The target is glycerol-3-phosphate dehydrogenase from Mycobacteriaceae.

Target sequence: MSEVLTEELKTEAVGTISGPNITPDIMDGQLTAIVIASNHPDVVKLGAVALHRPRLKVYASDDLVGVEFAGVFKNTIAVAMGIASGLDWPSNARSFLLTRGLAEITALGIALGARDDTFYGLAGIGDLFLTSTSPHSLNYRLGIELGRDGALSEIVARMPEVPEGINSVRGCCAIAEKVGLAMPLANTTLNILEGRASAKTLEQALVSPDAYGVDADAFC

Starting minibinder: HDPKLLAIAAAIELLFDEFIRNNDDHYDSFHIRFVLKLDDDDDDLDEAASKLKVKAQFSSHRHH

Backbone model:
């Protein structure tokens, strides 16, 4: 019994590399920071040292779950940020949306065992900011076309690749429902994505005080 | 310095450098997930690299 259990418990080290990390910028020698995360501490330490170089700063995390979820969940908010841009929202409103969107995905990550500090780091807000402001981001561009009343199937057919934000929005909402977490921005983004709601409903989801209660301290 | 751990670190570096070189024109952020089996007694970089299972994804994927 013990010998069989020992062999069945032989471990694999799992790691991830993430962050605001556009490859052309890295190749061009632009200042870049990335995260390597693993539940195996030696993988994290030695991987970070091995990847580190003068203009590529590598940060270690032991929050593998948080880094992986941040990378998936940020695409949900990137789509919403695109919708706001397609609606021609000005900078104050887009900043408000980004902040509240980050709060939503952070709460979801915590419910799944992530640490909150991961979401205000490179794998969280860092990658989210890049993805939500870059004209190259397909998730952001998907959002822009949705904000301009485009139909999902037609938008995707015109894109060079399928944005992962489609699956991320669906996955965020499904997981939030299972854990009993309200995510009004993610849910509204899903309804817009699926053609069940006008892009204009995004503003109502953001400004409704009852959707967020009075817990302003939890988000800033 | 455990030689097995140094070979693992070198394999991660090789993976990363090859990924960056092969995708030098892709303007989305990326996530690399890797799995390494730790039950080997082999220190060789080429052997360690061959056991590194990788899934790399941009924030998009190719059409079916």
């Amino acid at each position: 019994m013990s010998e069989v259990l020992t062999e069945e418990l032989k471990t694999e080290a799992v790691g991830t590399i993430s962050g605001p990390n556009i490859t052309p910028d890295i190749m061009d020698g632009q200042l870049t920071a990335i995260v390597i995360a693993s539940n195996h501490p030696d993988v994290v330490k030695l991987g970070a040292v091995a990847l580190h170089r003068p203009r590529l700063k590598v940060y270690a995390s032991d929050d593998l779950v948080g880094v992986e979820f941040a990378g998936v969940f940020k695409n949900t908010i990137a789509v919403a940020m695109g919708i706001a841009s397609g609606l021609d929202w000005p900078s104050n409103a887009r900043s408000f949306l980004l902040t509240r969107g980050l709060a939503e995905i952070t709460a979801l990550g915590i419910a799944l065992g992530a640490r909150d500090d991961t979401f205000y780091g490179l794998a969280g807000i860092g990658d989210l900011f890049l993805t939500s402001t870059s004209p190259h981001s397909l998730n952001y561009r998907l959002g822009i076309e949705l904000g301009r009343d485009g139909a999902l199937s037609e938008i995707v057919a015109r894109m060079p690749e399928v944005p992962e934000g489609i699956n991320s929005v669906r996955g965020c909402c499904a997981i939030a429902e299972k854990v009993g977490l309200a995510m009004p921005l993610a849910n509204t983004t899903l309804n817009i994505l699926e053609g069940r709601a006008s892009a204009k409903t995004l503003e109502q989801a953001l400004v409704s005080p009852d959707a967020y209660g009075v817990d302003a301290d939890a988000f800033c | 310095h455990d030689p097995k751990l140094l070979a693992i670190a070198a394999a991660i570096e090789l993976l990363f450098d090859e990924f960056i070189r092969n995708n030098d024109d892709h303007y989305d952020s990326f996530h690399i997930r890797f799995v390494l089996k730790l039950d080997d007694d082999d220190d060789d970089l080429d052997e360690a690299a061959s056991k590194l299972k990788v899934k790399a994804q941009f924030s998009s994927h190719r059409h079916h």

All structures are computed, and every verdict on binding comes from a prediction, not a measurement.

Variant I12V/L38E is computed to be neutral, so the starting design remains the parent sequence. In the binder's helix, Val12 reaches target Leu51 as isoleucine did. In a loop, Glu38 gives up leucine's packing against target Ala13 but keeps the backbone bond to Thr11 and adds another hydrogen bond there, possibly an even trade.

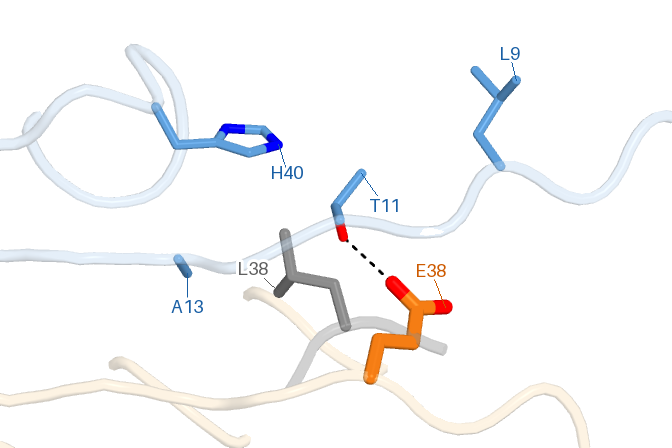
L38E beside target Thr11, Ala13 and His40, with the old side chain gray, the new one orange and target residues blue. Each close-up shows one of several predicted models, with close polar atoms joined by dashes; only those that persist from model to model count as bonds in the text.

F34L/D39I underperforms in silico and is discarded. Phe34, on the binder's first strand, lies against target Gly15, Thr16, Ile17, Ile36 and Val43, whereas leucine retains only the backbone bond to Gly15. Binder position 39 makes no lasting contact with either side chain, so losing the broad aromatic ring is the likelier cause.

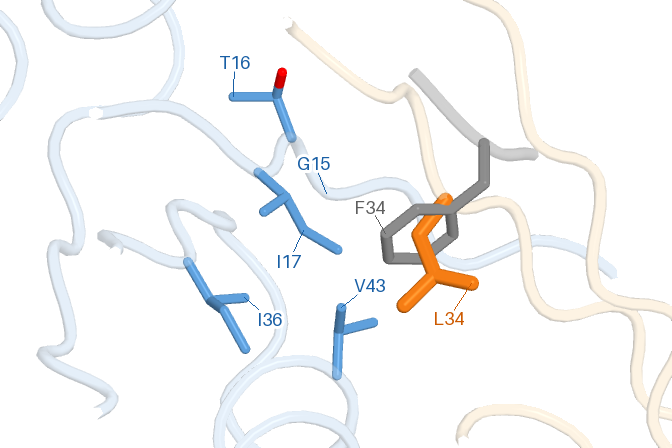
F34L among target Gly15, Thr16, Ile17, Ile36 and Val43.

For L6E/E13M, the predicted effect is negligible, and the parent sequence stands. Binder position 6 only grazes target Leu46 before and after, and Met13 rests on target Ala50 as glutamate did.

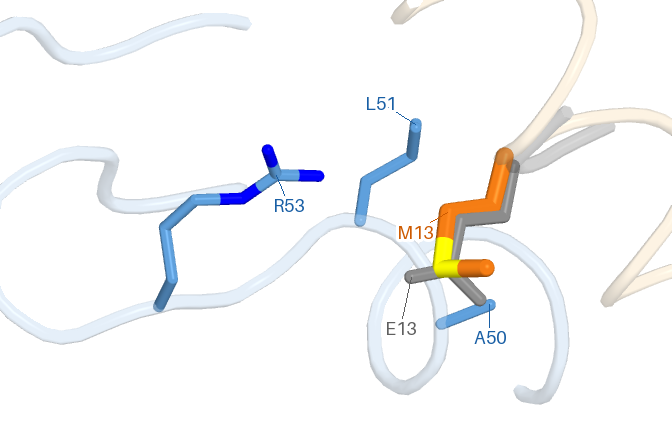
E13M near target Ala50, Leu51 and Arg53.

R33H/H63K matches the parent sequence in silico and is not kept. His33 forfeits arginine's salt bridge to target Glu68 and its contact with Val14. In the binder's tail, Lys63 preserves histidine's packing and extends hydrogen bonding to the backbone of target Val156 and Ala157, which may compensate.

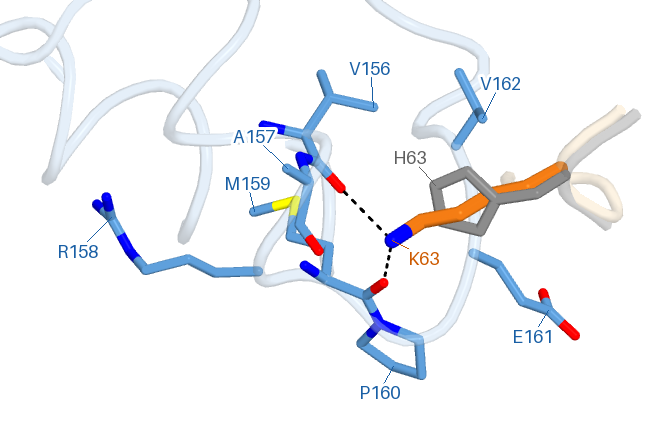
H63K alongside the target segment from Val156 to Val162.

Variant Y27K/I32S is computed to be strongly unfavorable and is dropped. The binder's Tyr27 loop side chain covers target Ile22, Pro24 and His136, while lysine reaches only His136. On the strand, Ser32 keeps the backbone bonds to target Thr16 and Ile17, but nearby binder Phe30 loses contact with target Ile26. Isoleucine, hydrophobic and beta-branched, may steady the strand better than serine, although the two mutations are not separated here.

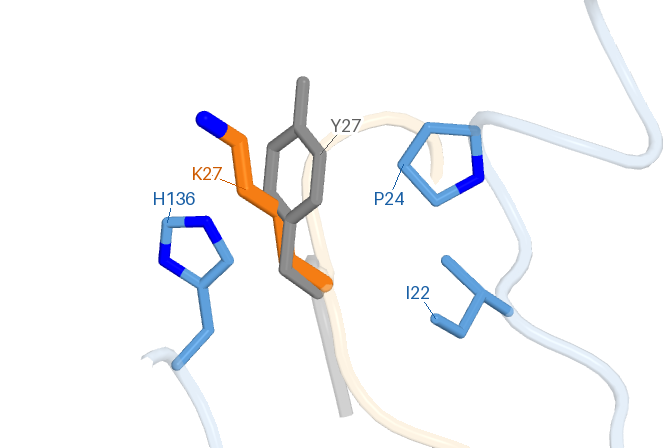
Y27K beside target Ile22, Pro24 and His136.

With H31Q/I32H, the predicted effect is negative, and neither strand mutation is retained. Gln31 keeps a hydrogen bond to target Ser18 and adds one to the Val67 backbone. His32 still pairs with target Ile17 but loses the bond to Thr16. The added polar contact apparently cannot offset the disturbance, which again accompanies replacement of Ile32.

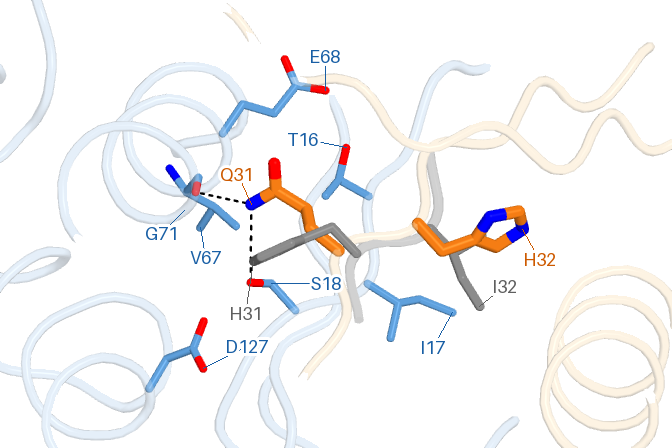
H31Q/I32H with target Thr16, Ile17, Ser18, Val67 and Glu68.

F30T/K37Q underperforms the parent sequence in silico and is set aside. Phe30, at the start of the binder strand, nestles against target Asn21, Thr23 and Ile26; threonine exchanges that packing for more hydrogen bonding to Asn21. At the strand's other end, Gln37 loses lysine's salt bridge to target Glu12. Either loss could contribute.

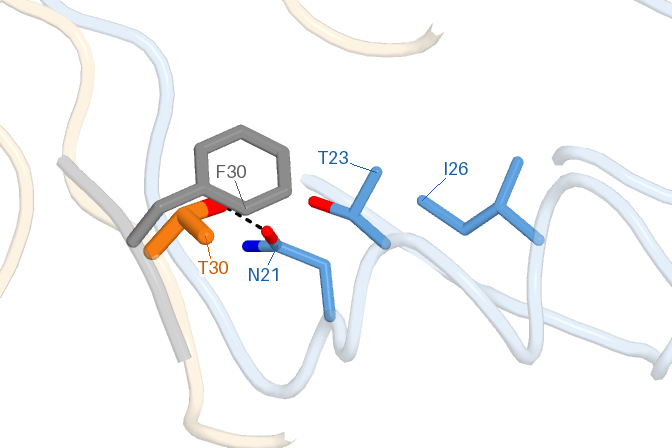
F30T near target Asn21, Thr23 and Ile26.

Variant F30T/I32R is computed to be unfavorable, leaving the parent sequence in place. Thr30 again bonds to target Asn21 without replacing the ring's packing, and Arg32 keeps the backbone bonds to target Thr16 and Ile17. Both Thr30 variants fall behind, suggesting that this site prefers a large nonpolar group, though each carries a second mutation.

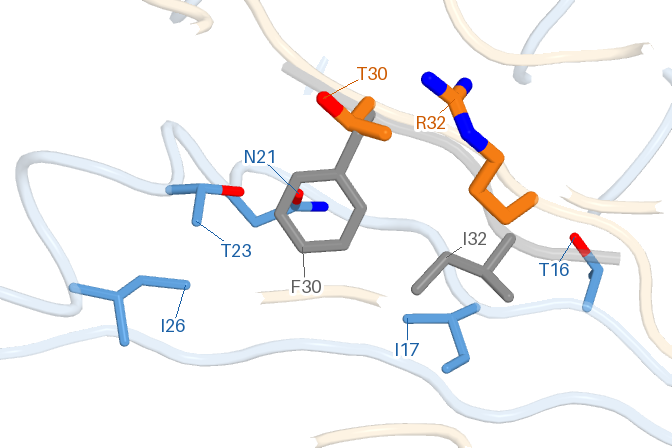
F30T/I32R with target Thr16, Ile17, Asn21, Thr23 and Ile26.

D28E/R62K has little predicted effect and is not adopted. The longer Glu28 settles against target His136 and Ser137, which aspartate only skims, while binder position 62 stays peripheral. The neighboring tail exchanges some hydrogen bonds for others, with no evident net benefit.

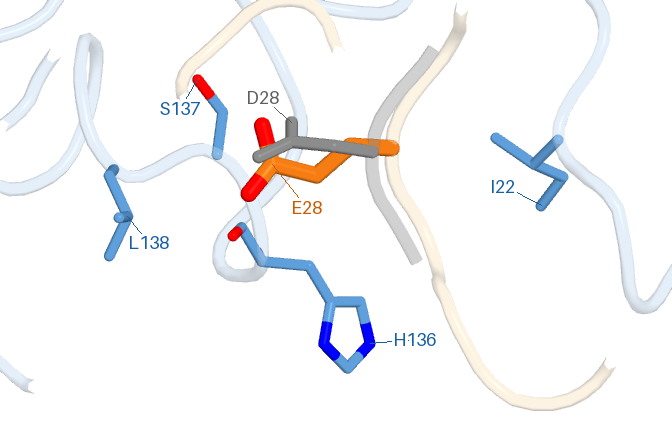
D28E beside target Ile22, His136, Ser137 and Leu138.

Variant E13R/L36V outperforms in silico and becomes the parent sequence. From the helix, Arg13 hydrogen-bonds to the backbone of target Ala50 and lies along Ala50, Leu51 and Arg53, where glutamate met only Ala50. Its long aliphatic stem and donor-rich tip may outweigh repulsion from the positive Arg53. On the strand, Val36 keeps the backbone pairing with target Ala13 and now packs against it too. Either mutation, or both, could account for the gain.

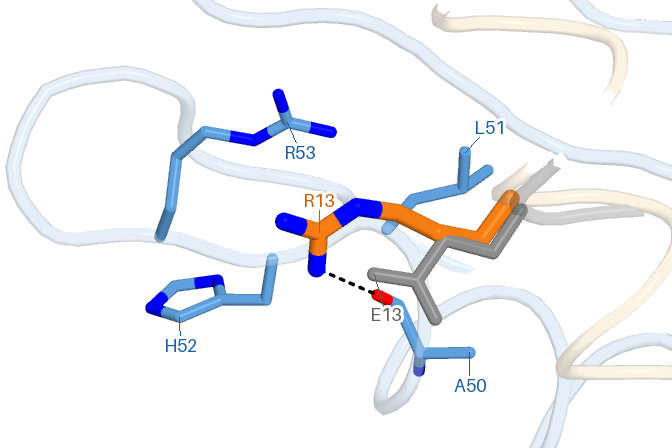
E13R alongside target Ala50, Leu51, His52 and Arg53.

Y27G/H61G is computed to be neutral and is not carried forward. Gly27 gives up packing against target Pro24 and His136, and Gly61 loses the bonds to target Val162 and Glu164. Binder Ser60 and Arg62 find new contacts with target Leu138 and Glu161, respectively, so the tail seems able to adapt. Tolerance of glycine at 27 also points toward I32S in the earlier Y27K/I32S decline.

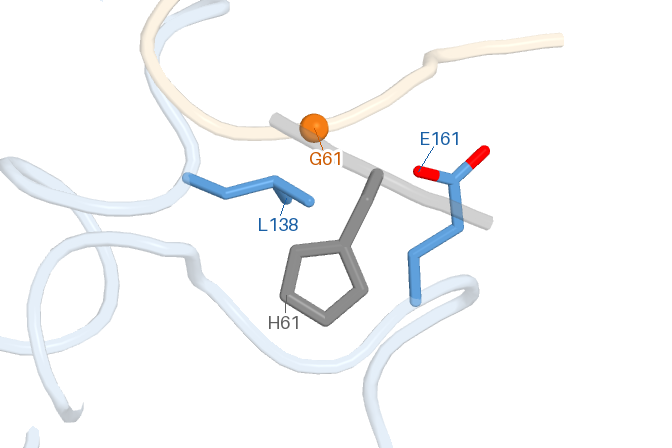
H61G near target Leu138 and Glu161, with the old binder laid onto the new pose.

For I32S/S59L, the predicted effect is strongly negative, and the variant is rejected. Ser59 in the binder's tail hydrogen-bonds to target Lys74 and, through its backbone, to Asn139 and Glu164; leucine has no hydroxyl and holds no stable contact. Ser32 retains its backbone bonds, but binder Asn23, His26 and Phe30 all lose contacts with target Thr23. Both Ser32 variants thus fall sharply, although Leu59 may share the blame here.

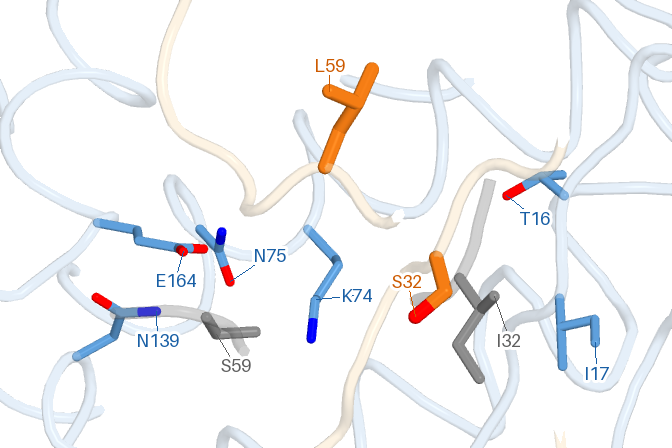
I32S/S59L with target Thr16, Ile17, Lys74, Asn139 and Glu164.

A9L/D39L underperforms in silico and is discarded. Leu9 extends the helix's contact from target Leu46 to Gly47, and Leu39 in the loop meets target Thr11, while binder Val36 loses its packing against target Ala13. These mostly added contacts do not readily explain the decline.

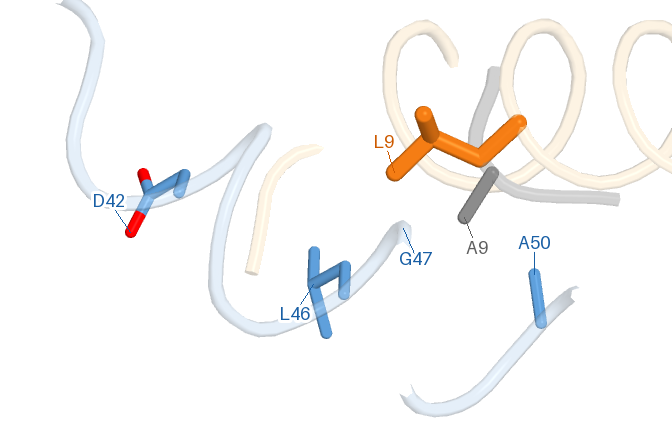
A9L near target Asp42, Leu46, Gly47 and Ala50.

Variant Y27H/H61G performs on a par with the parent sequence in silico, which therefore stays. His27 preserves a ring against target Pro24 and His136. Gly61 again sheds histidine's interactions, while binder Ser60 picks up a backbone bond to target Glu164, consistent with a tail that has several comparable arrangements.

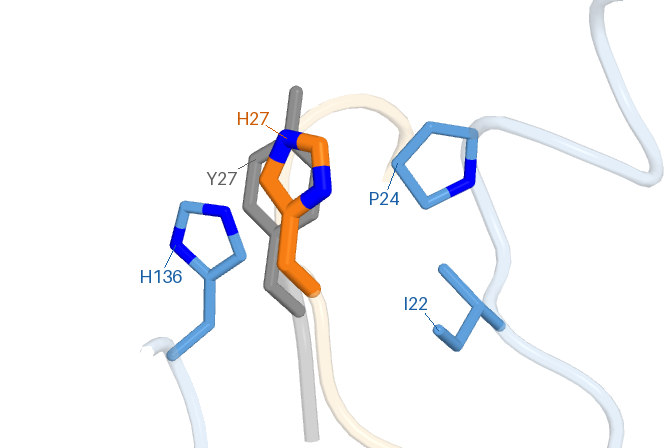
Y27H beside target Ile22, Pro24 and His136.

The predicted effect of L52F/H61S is neutral, and neither mutation is kept. Binder loop position 52 has no persistent target partner in either form. Ser61 trades histidine's contacts with target Val162 and Glu164 for a hydrogen bond to Glu161, further suggesting that histidine is dispensable.

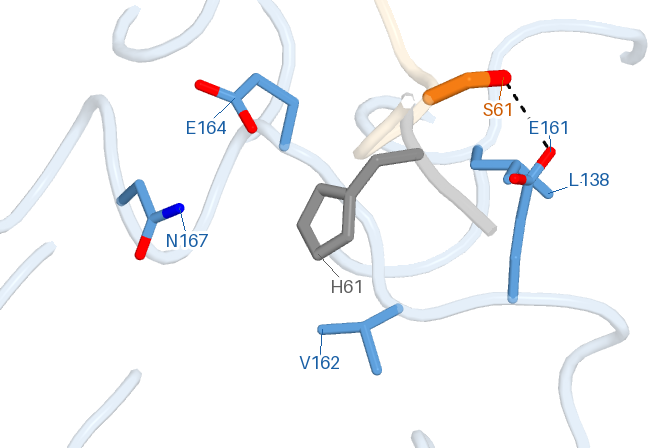
H61S among target Leu138, Glu161, Val162 and Glu164.

I12L/S29T is computed to be favorable and becomes the parent sequence. In the loop before the strand, Thr29 preserves serine's hydrogen bonds to target Lys74 and Asp127 and, with its extra methyl group, also packs against Pro20, Asp127, Leu130 and Thr131. In the helix, Leu12 sits against target Ile17, which isoleucine only brushed. Both mutations plausibly tighten the fit, but their shares cannot be separated.

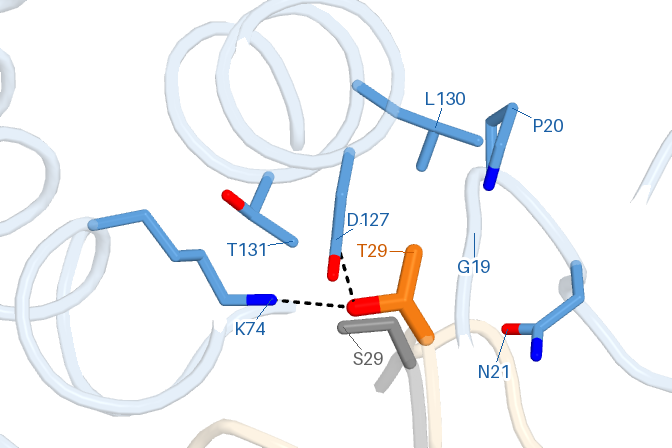
S29T among target Pro20, Lys74, Asp127, Leu130 and Thr131.

Variant D17S/H31P underperforms by a wide margin in silico and is dropped. Ser17 reduces the helix's salt bridge with target Arg53 to a hydrogen bond. Binder His31 has only glancing contacts in this parent sequence, but proline restricts the backbone and lacks an amide hydrogen, so it may strain the strand between Phe30 and Ile32. Either change could be responsible.

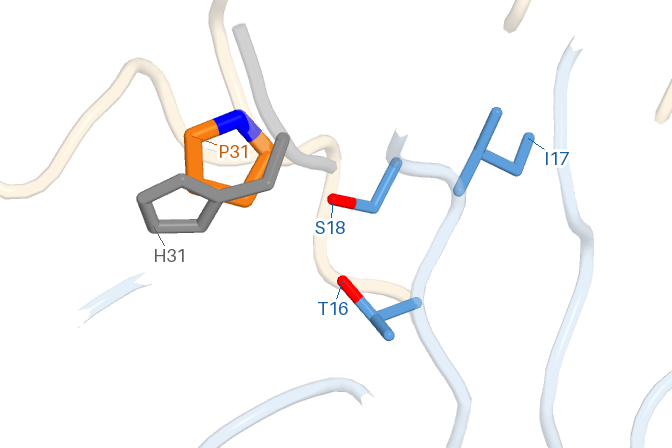
H31P near target Thr16, Ile17 and Ser18.

The best design overall carries I12L/E13R/S29T/L36V and outperforms the starting design in silico, with a confidently predicted interface.

Final sequence: HDPKLLAIAAALRLLFDEFIRNNDDHYDTFHIRFVVKLDDDDDDLDEAASKLKVKAQFSSHRHH

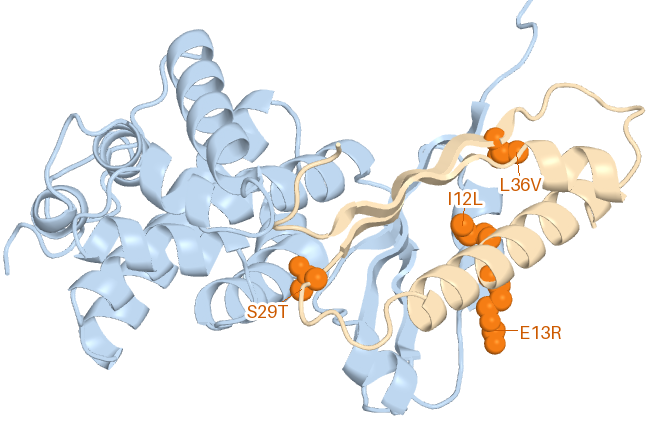
The final complex, with the target pale blue, the binder pale orange and the side chains of I12L/E13R/S29T/L36V as orange spheres.

The predictions favor a binder whose strand pairs with the target backbone at Ala13, Gly15 and Ile17 and carries hydrophobic side chains: aromatic Phe30 against target Thr23 and Ile26, aromatic Phe34 against target Ile36 and Val43, and beta-branched Ile32 and Val36. The binder helix adds nonpolar Leu12, Phe16 and Ile20, with Arg13 reaching the backbone of target Ala50 and Asp17 pairing with target Arg53. Small hydroxyl residues, Thr29 and Ser59 in the binder, suit the region around target Lys74. Binder positions 27 and 61 appear more forgiving, despite their contacts.

Because the mutations come in pairs, individual preferences remain inferences. With that limit, the predictions argue against shrinking either strand phenylalanine, placing a polar residue at 32, combining proline at 31 with loss of the acid at 17, or adding leucine at 59 or at 9 and 39 together.